# Nanobody replacements against a ribosomal protein acetyltransferase

The target is [ribosomal protein bS18]-alanine N-acetyltransferase from Selenomonadaceae.

Target sequence: MITFRKMVPEDSDAVAEVEKQCFATPWSRESFWRDASSSDTYYLLALDEEADNLVIGYVGCWILAYEGSITNVAIAPAYRRQGIGRQMLLKLIEEVKERGVTALTLEARVSNIPAIKLYEGLGFKSVGQRPKYYTNPVEDAEIMWNTKL

Starting nanobody, numbered sequentially along its chain: EVQLLESGGGEVQPGGSLRLSCAASGFTDTDQPDSWYRQAPGKQREWVSTIYPVEDAKYAESVKGRFTISRDNAKNTLYLQMSSLRAEDTAVYYCARGWKAMVGDRPAGFEIVWGQGTLVTVKP

Co-folded model of the target and the binder:
């Protein structure tokens, strides 16, 4: 059973472990500690109850006033393609709405059609692309907004 | 280099109207929202309105029905049409745009570009 909860700073080691599995240049444990301690960010964790509440994914969101900007969406490779990303994003949307957020933005690699379709199903709409936005490899980004939370 | 410059402030009678402008330089796209904020003397800066790329605009409750935000993408200019002005609308008005900054190889930072502000004074 996959569950979701807000990150606290003490989760930083576990989040850093998922990070290493997901990104070529992973952020440090200290960076996650700092973000989890900040009132400007909200991180939500995905946990596997059947694996001793192993942290298997996270999503980060920077919040200013009534807007959120999703920074990272990460799911450990062994847990992908199981609908967990959708569940995690739905829970995030619920949580940031309670904090007063009425609009969210995110980016995706233009080749990541499954993610783009997922985001469209959550009410996000493409508003354009930014060339060479990502590195390693270099790729354009699809820029998406949901302004009807 | 991204810059925002407000204009159109001034003194106005209660019930009057003003149009504020915000000229943007260094912006060429329409994939980011633009906002107006205001700060009365001795008060915290407060949100007024935001216009989004998907042709959506949102307003603080205190200005709904009196203020209209708009954007002319060809001129790269943001506007705030203010009408039925009241004494409590007296403030320095700022335009703002948020940017995602790169942190390492990911767009995970956040920055705000602010204009310098334009003063609106509604006489008692």
């Amino acid at each position: 059973m996959i569950t979701f909860r807000k990150m606290v700073p003490e989760d930083s080691d576990a989040v850093a472990e998922v990070e290493k599995q997901c990104f070529a240049t992973p952020w440090s444990r200290e960076s996650f500690w700092r973000d989890a301690s900040s009132s400007d960010t909200y991180y939500l964790l995905a946990l596997d109850e059947e694996a001793d509440n192993l942290v298997i994914g996270y999503v980060g969101c920077w919040i200013l006033a009534y807007e959120g900007s999703i920074t990272n969406v990460a799911i450990a490779p062994a847990y992908r393609r199981q609908g967990i990303g959708r569940q995690m994003l739905l829970k995030l949307i619920e949580e940031v709405k309670e904090r007063g957020v009425t609009a969210l933005t995110l980016e995706a690699r233009v080749s990541n059609i499954p993610a783009i379709k997922l985001y469209e199903g959550l009410g996000f709409k493409s508003v354009g692309q930014r060339p060479k936005y990502y590195t390693n490899p270099v790729e354009d980004a699809e820029i998406m907004w949901n302004t009807k939370l | 280099e991204v810059q925002l410059l407000e204009s159109g402030g001034g003194e106005v009678q209660p019930g009057g109207s003003l149009r504020l402008s915000c000229a943007a330089s260094g912006f060429t796209d329409t994939d980011q929202p633009d906002s107006w904020y205001r700060q009365a003397p001795g008060k915290q800066r407060e949100w007024v309105s935001t216009i989004y790329p998907v042709e959506d605009a949102k307003y603080a409750e205190s200005v709904k029905g009196r203020f209209t935000i708009s954007r002319d993408n060809a001129k790269n200019t943001l506007y705030l049409q203010m009408s039925s002005l009241r004494a409590e609308d007296t403030a320095v008005y700022y335009c703002a745009r948020g940017w995602k900054a790169m942190v390492g190889d990911r767009p995970a930072g956040f920055e705000i570009v602010w204009g310098q502000g334009t003063l609106v004074t509604v006489k008692p």

All structures and outcomes here are computed predictions, not measurements.

## T50→V, V54→T, A108→D

Binder T50 grazes target E67, V54 rests against target T147, and A108 against target W27 and T71. What do T50→V, V54→T and A108→D do to binding?

They have no clear predicted effect. V50 and T54 make only light contact. D108 meets target W62 and forms a salt bridge with R34, but repulsion from nearby target D35 may cancel the benefit. Only improvements are carried forward, so the starting design remains the running best.

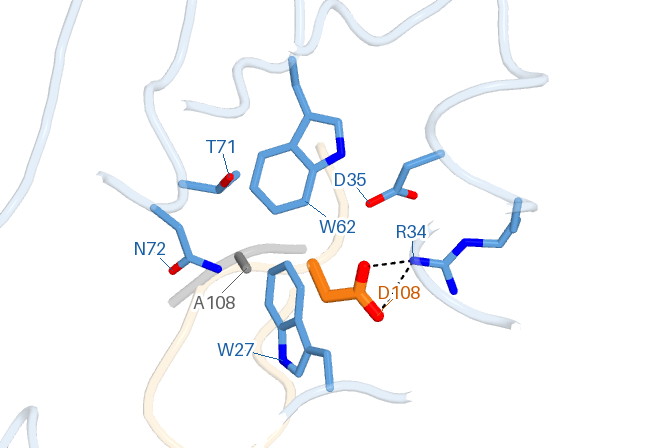
A108→D near target W27, R34, D35 and W62, with the old side chain gray, the new one orange and target residues blue. Throughout, dashed lines are the polar contacts of just the one model drawn; the text goes by what most predictions agree on, which may be fewer bonds.

## D31→W, R106→F, P107→H

Binder D31 and R106 form salt bridges with target R130 and E19 respectively, while P107 touches target Y133 and Y134. What happens with D31→W, R106→F and P107→H?

Predicted binding deteriorates. W31 covers target V127, G128 and I143, F106 retains target F23, and H107 hydrogen-bonds to target E19 and N72. These contacts may not repay the lost salt bridges.

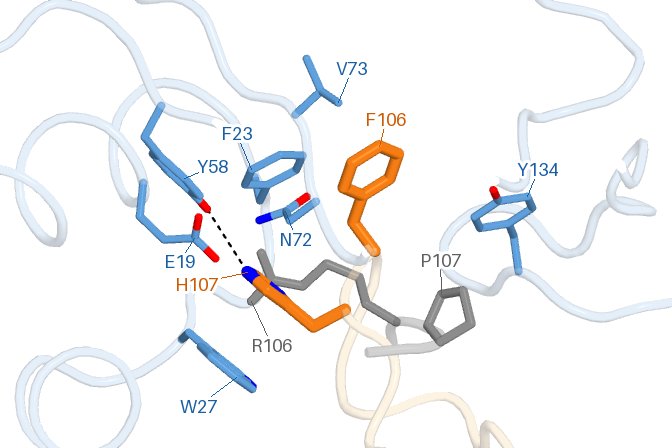
R106→F and P107→H near target E19, F23, W27 and N72.

## V54→D, K100→N, V103→L

Binder V54 touches target T147, K100 bonds to target S69 and E107, and V103 makes a backbone hydrogen bond with target W27. Can a design with V54→D, K100→N and V103→L out-bind the running best?

No, it is predicted to fall short. D54 hydrogen-bonds to target T147 and N100 to target S69 and E107, but the salt bridge to E107 and the bond to W27 disappear. Either loss could matter.

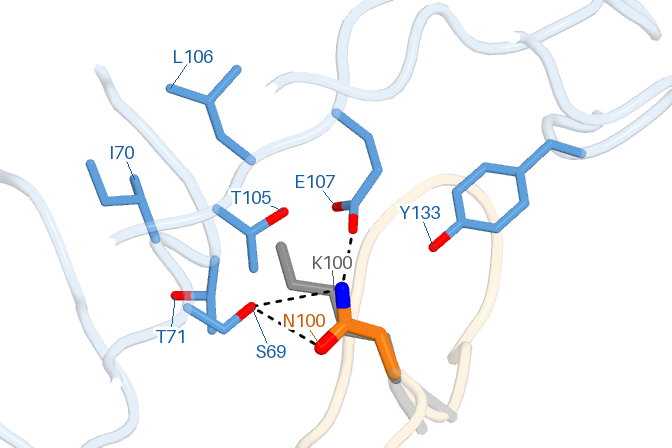
K100→N near target S69 and E107.

## D31→Y, P107→V, F110→M

Binder D31 pairs with target R130, P107 lies against target Y133 and Y134, and F110 against target W62 and L64. What is the effect of D31→Y, P107→V and F110→M?

It is very favourable: predicted binding improves greatly, and all three replacements enter the running best. Y31 spreads over target V127, G128, R130 and I143 and hydrogen-bonds to the Q129 backbone. V107 contacts target W62, adding a backbone hydrogen bond, while flexible M110 keeps the old contacts and reaches target S69. A closer fit to these strands probably helps, though no replacement can be credited alone.

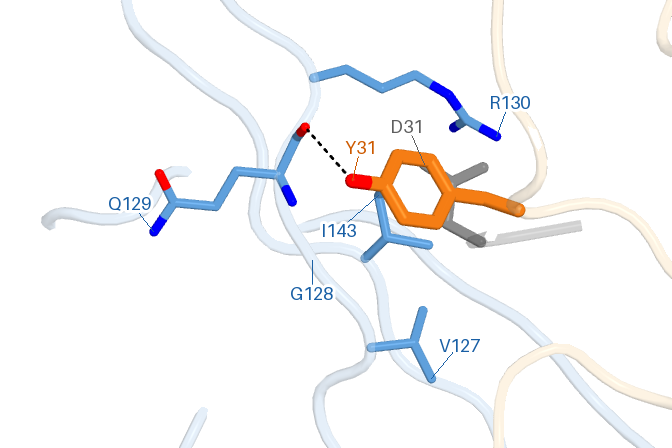
D31→Y beside target V127 through R130 and I143.

## V54→L, K100→T, V107→P

Binder V54 touches target V127 and T147, K100 pairs with target E107, and V107 bonds to target W62. If we make V54→L, K100→T and V107→P, do we lose affinity?

Yes, predicted affinity falls. L54 trades target T147 for K125, T100 only brushes target S69, and P107 sits against target T71. The likely costs are lysine's charge and the backbone bond to W62; proline has no amide hydrogen to donate.

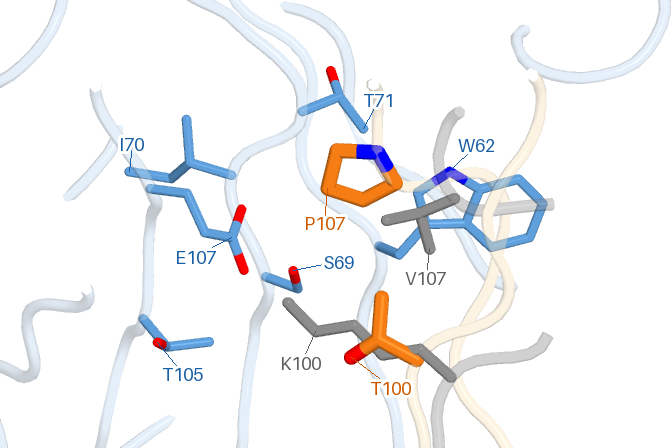
V107→P and K100→T near target W62, S69, T71 and E107.

## V54→L, K100→P, M102→I

Binder V54 contacts target V127 and T147, K100 target S69 and E107, and M102 target Y133. How do V54→L, K100→P and M102→I affect binding?

They impair it in the prediction. I102 keeps its contact, but L54 again leaves target T147. P100 gives up lysine's hydrogen bond and salt bridge, a plausible cause.

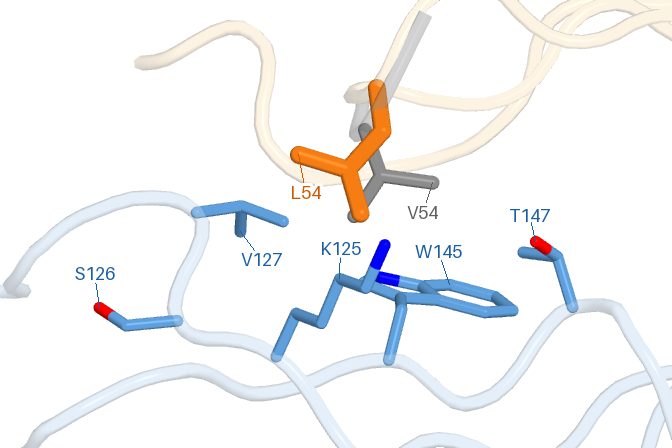
V54→L near target K125, V127 and T147.

## Y52→Q, P53→Y, M102→Y

Binder Y52 hydrogen-bonds to target E67 and nestles among A103, W145 and T147. Binder P53 touches target V127 and W145, and M102 target Y133. What happens with Y52→Q, P53→Y and M102→Y?

Predicted binding deteriorates sharply. Y53 and Y102 keep the same partners, but Q52 contacts only target E67 and T102. The pose shifts, and binder Y31 loses much of its hold. The original tyrosine and proline may help seat the nanobody.

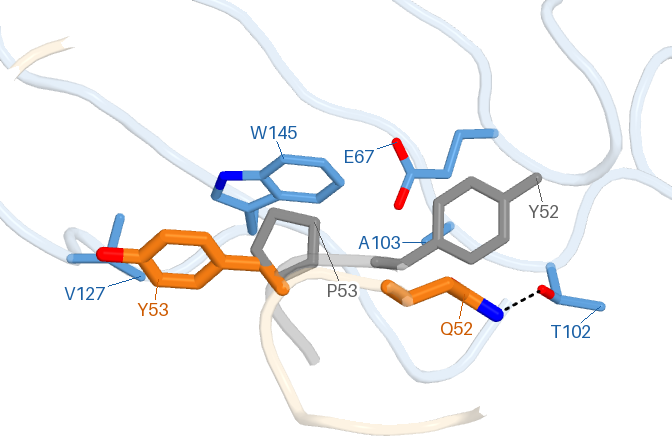
Y52→Q and P53→Y near target E67, T102, V127 and W145, with the old binder laid onto the new pose.

## P33→A, M102→V, G104→N

Binder P33 touches target E67 and W145, M102 meets target Y133, and G104 has no lasting partner. Can P33→A, M102→V and G104→N beat the running best?

Yes, predicted binding improves, and all three are carried forward. A33 retains target W145, V102 retains target Y133, and N104 grazes target W27. Elsewhere, binder D29 gains contact with target R130 and D105 bonds to the backbone of target T135, although binder Y52 loses target E67. The benefit may be indirect, through loop adjustments.

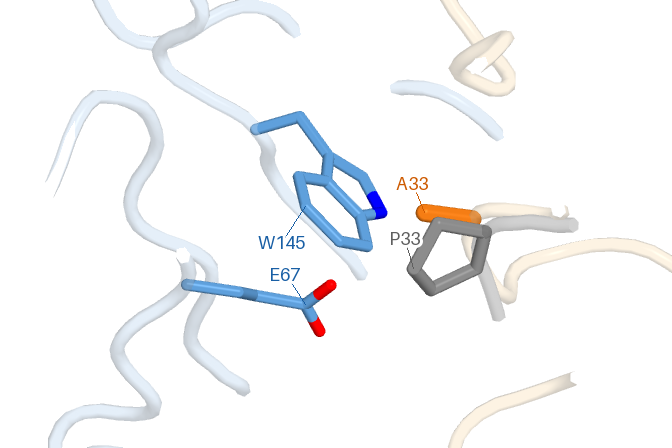
P33→A beside target E67 and W145.

## K100→H, V103→L, N104→G

Binder K100 engages target S69 and E107, while V103 bonds to target W27, which N104 skims. What is the effect of K100→H, V103→L and N104→G?

It is unfavourable: modelled binding suffers. H100 still bonds to target S69, L103 only brushes target W27, and G104 lacks a partner. Histidine, shorter and usually neutral, probably cannot replace the salt bridge to target E107.

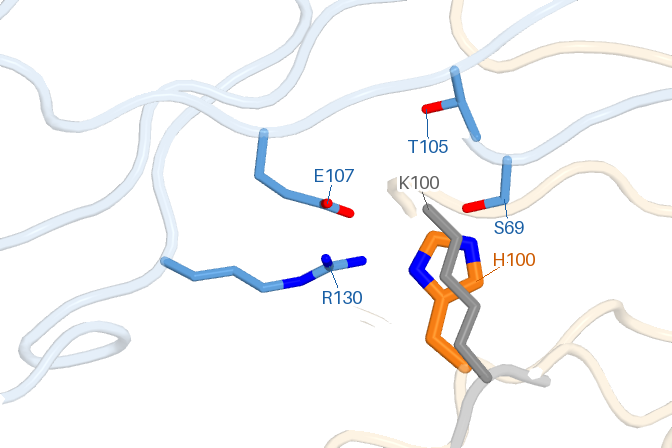
K100→H near target S69, E107 and R130.

## Y31→W, D105→R, V107→A

Binder Y31 covers target V127 through R130, D105 bonds to target R109 and T135, and V107 to target W62. Do Y31→W, D105→R and V107→A cost affinity?

Yes, predicted affinity drops. W31 misses target Q129 and R130, R105 keeps only target Y134, and A107 scarcely reaches target W62 and T71. Both the sparser packing and the charge reversal, which removes the salt bridge to R109, could contribute.

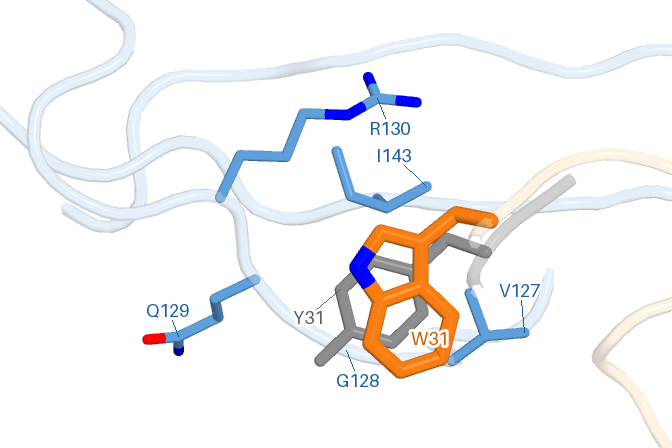
Y31→W beside target V127 through R130 and I143.

## Y31→N, N104→G, D105→G

Binder Y31 lies along target V127 through R130, N104 skims target W27, and D105 holds target R109 and T135. What do Y31→N, N104→G and D105→G do to binding?

They are predicted to weaken it. N31 retains target V127, I143 and W145 but loses G128 through R130, and neither glycine makes firm contact. The smaller residues probably sacrifice both coverage and polar bonds.

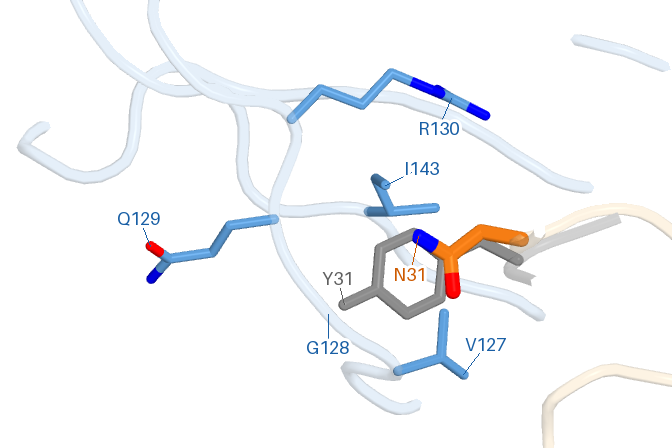
Y31→N beside target V127 through R130 and I143.

## V54→W, D56→S, V102→I

Binder V54 and D56 touch target T147, with D56 adding a hydrogen bond there and a salt bridge to target K148. Binder V102 meets target Y133. What happens with V54→W, D56→S and V102→I?

Predicted binding becomes far worse. W54 lies against target V127, S56 hardly reaches target T147, and I102 keeps its partner. Releasing the target's C-terminal tail is a likely cause.

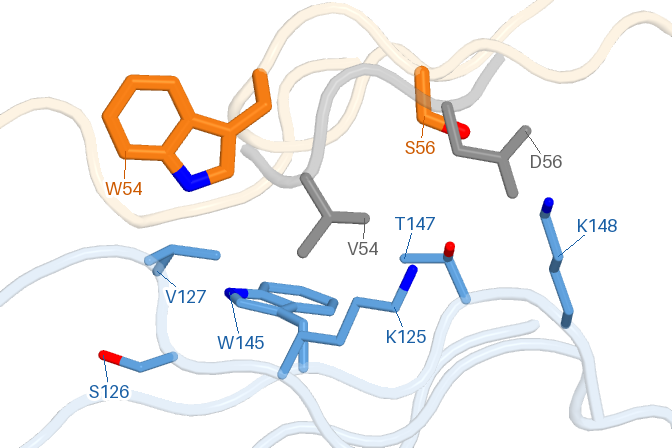
V54→W and D56→S near target V127, T147 and K148.

## D56→F, D105→G, E111→L

Binder D56 pairs with target K148 and D105 with target R109, while E111 grazes target L64. Can a design with D56→F, D105→G and E111→L out-bind the running best?

No, it falls short in the prediction. F56 leans on target T147 and K148, G105 brushes target Y133 and Y134, and L111 stays peripheral. The ring's packing apparently cannot make up for the lost salt bridges and hydrogen bonds.

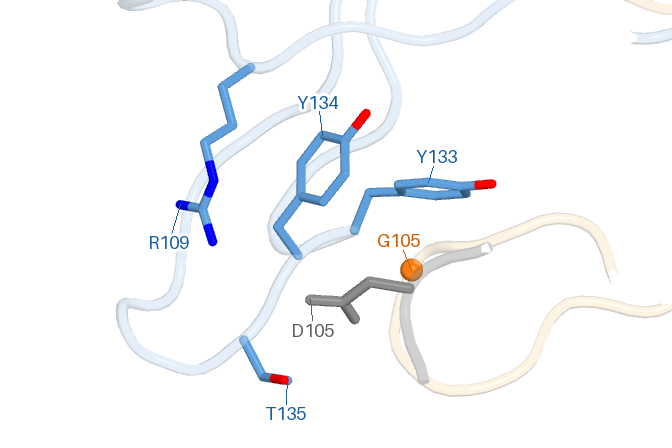
D105→G near target R109, Y133, Y134 and T135.

## Q32→G, A101→R, V107→P

Binder Q32 skims target R130 and W145, A101 has no stable contact, and V107 engages target W62 and T71. What is the effect of Q32→G, A101→R and V107→P?

It is unfavourable: computed binding declines. G32 grazes target W145, R101 finds no partner, and P107 retains only target T71. Losing the packing and backbone bond at target W62 is the likeliest explanation.

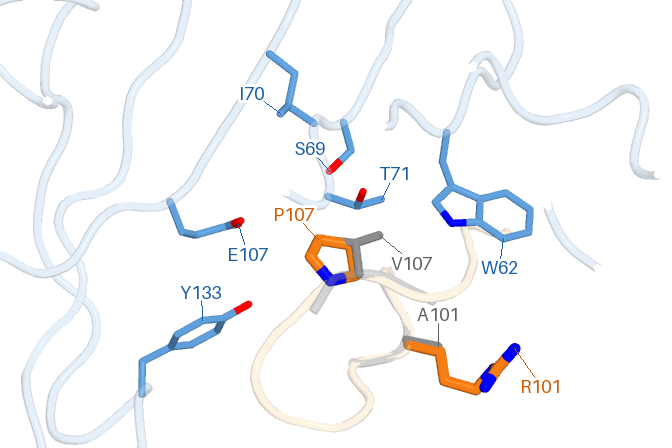
V107→P and A101→R near target W62, T71, E107 and Y133.

## K58→T, V102→F, G109→M

Binder K58 hydrogen-bonds to the backbone of target T102 and T147. Binder V102 touches target Y133, and G109 grazes target W62. If we make K58→T, V102→F and G109→M, do we lose affinity?

Yes, affinity is expected to fall. T58 makes no lasting contact, probably being too short, while F102 keeps its partner. M109 settles against target W62 as binder V107 loses its packing there, suggesting competition for that surface.

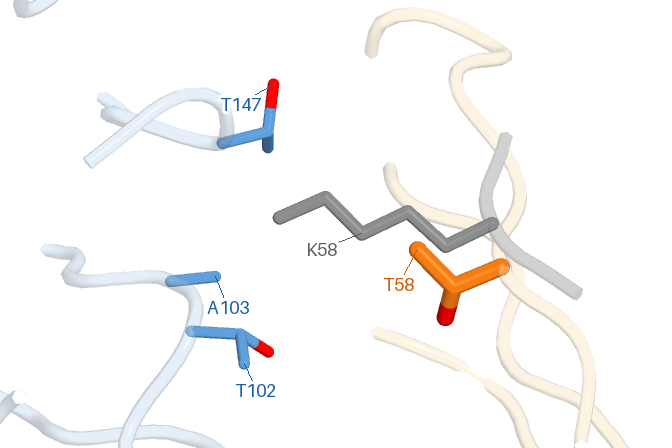
K58→T near target T102, A103 and T147.

## A33→G, N104→R, A108→V

Binder A33 touches target W145, and A108 rests on target W27, which N104 skims. How do A33→G, N104→R and A108→V affect binding?

They impair predicted binding. G33 only brushes target E67 and W145, R104 has no steady partner, and V108 swaps target W27 for faint contact with W62. Alanine may be a good size at both 33 and 108.

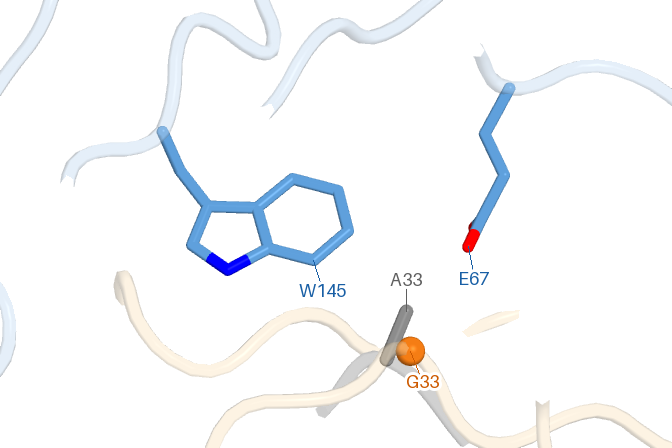
A33→G beside target E67 and W145.

## Which design comes out best?

The best carries D31→Y, P33→A, M102→V, G104→N, P107→V and F110→M, and is predicted to bind far better than the start, with a confidently modelled interface.

Final sequence: EVQLLESGGGEVQPGGSLRLSCAASGFTDTYQADSWYRQAPGKQREWVSTIYPVEDAKYAESVKGRFTISRDNAKNTLYLQMSSLRAEDTAVYYCARGWKAVVNDRVAGMEIVWGQGTLVTVKP

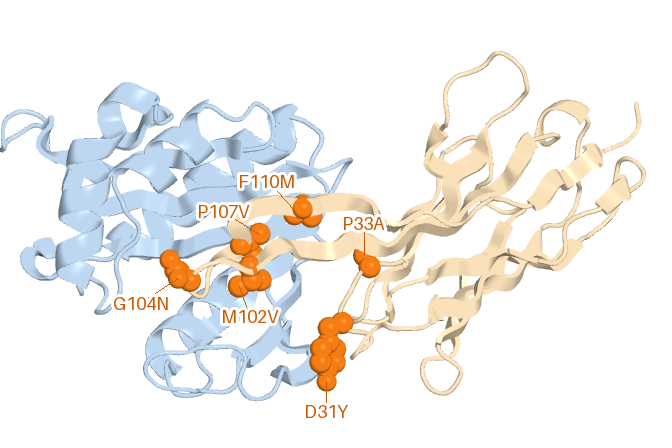
The final complex, with the target pale blue, the binder pale orange and side chains that differ from the start as orange spheres.

## What does this target want from a binder?

Because replacements come in groups, preferences at single positions are inferences. In CDR1, the predictions favour tyrosine at 31, lying along target V127 through R130, and alanine at 33 against target W145. In CDR2, they favour Y52 and P53 around target W145, with compact V54, acidic D56 and long, basic K58 holding the target's tail at T147 and K148.

In CDR3, they favour complementary charges: K100 for target E107, D105 for target R109, and R106 for target E19. Nonpolar V107 and M110 cover the surface around target W62, while V103 and A108 engage target W27.

The predictions argue against removing these charges, placing proline at 107, or adding bulk at 53 and 54. Larger is not reliably better: tryptophan at 31 reaches less of the target strand than tyrosine does.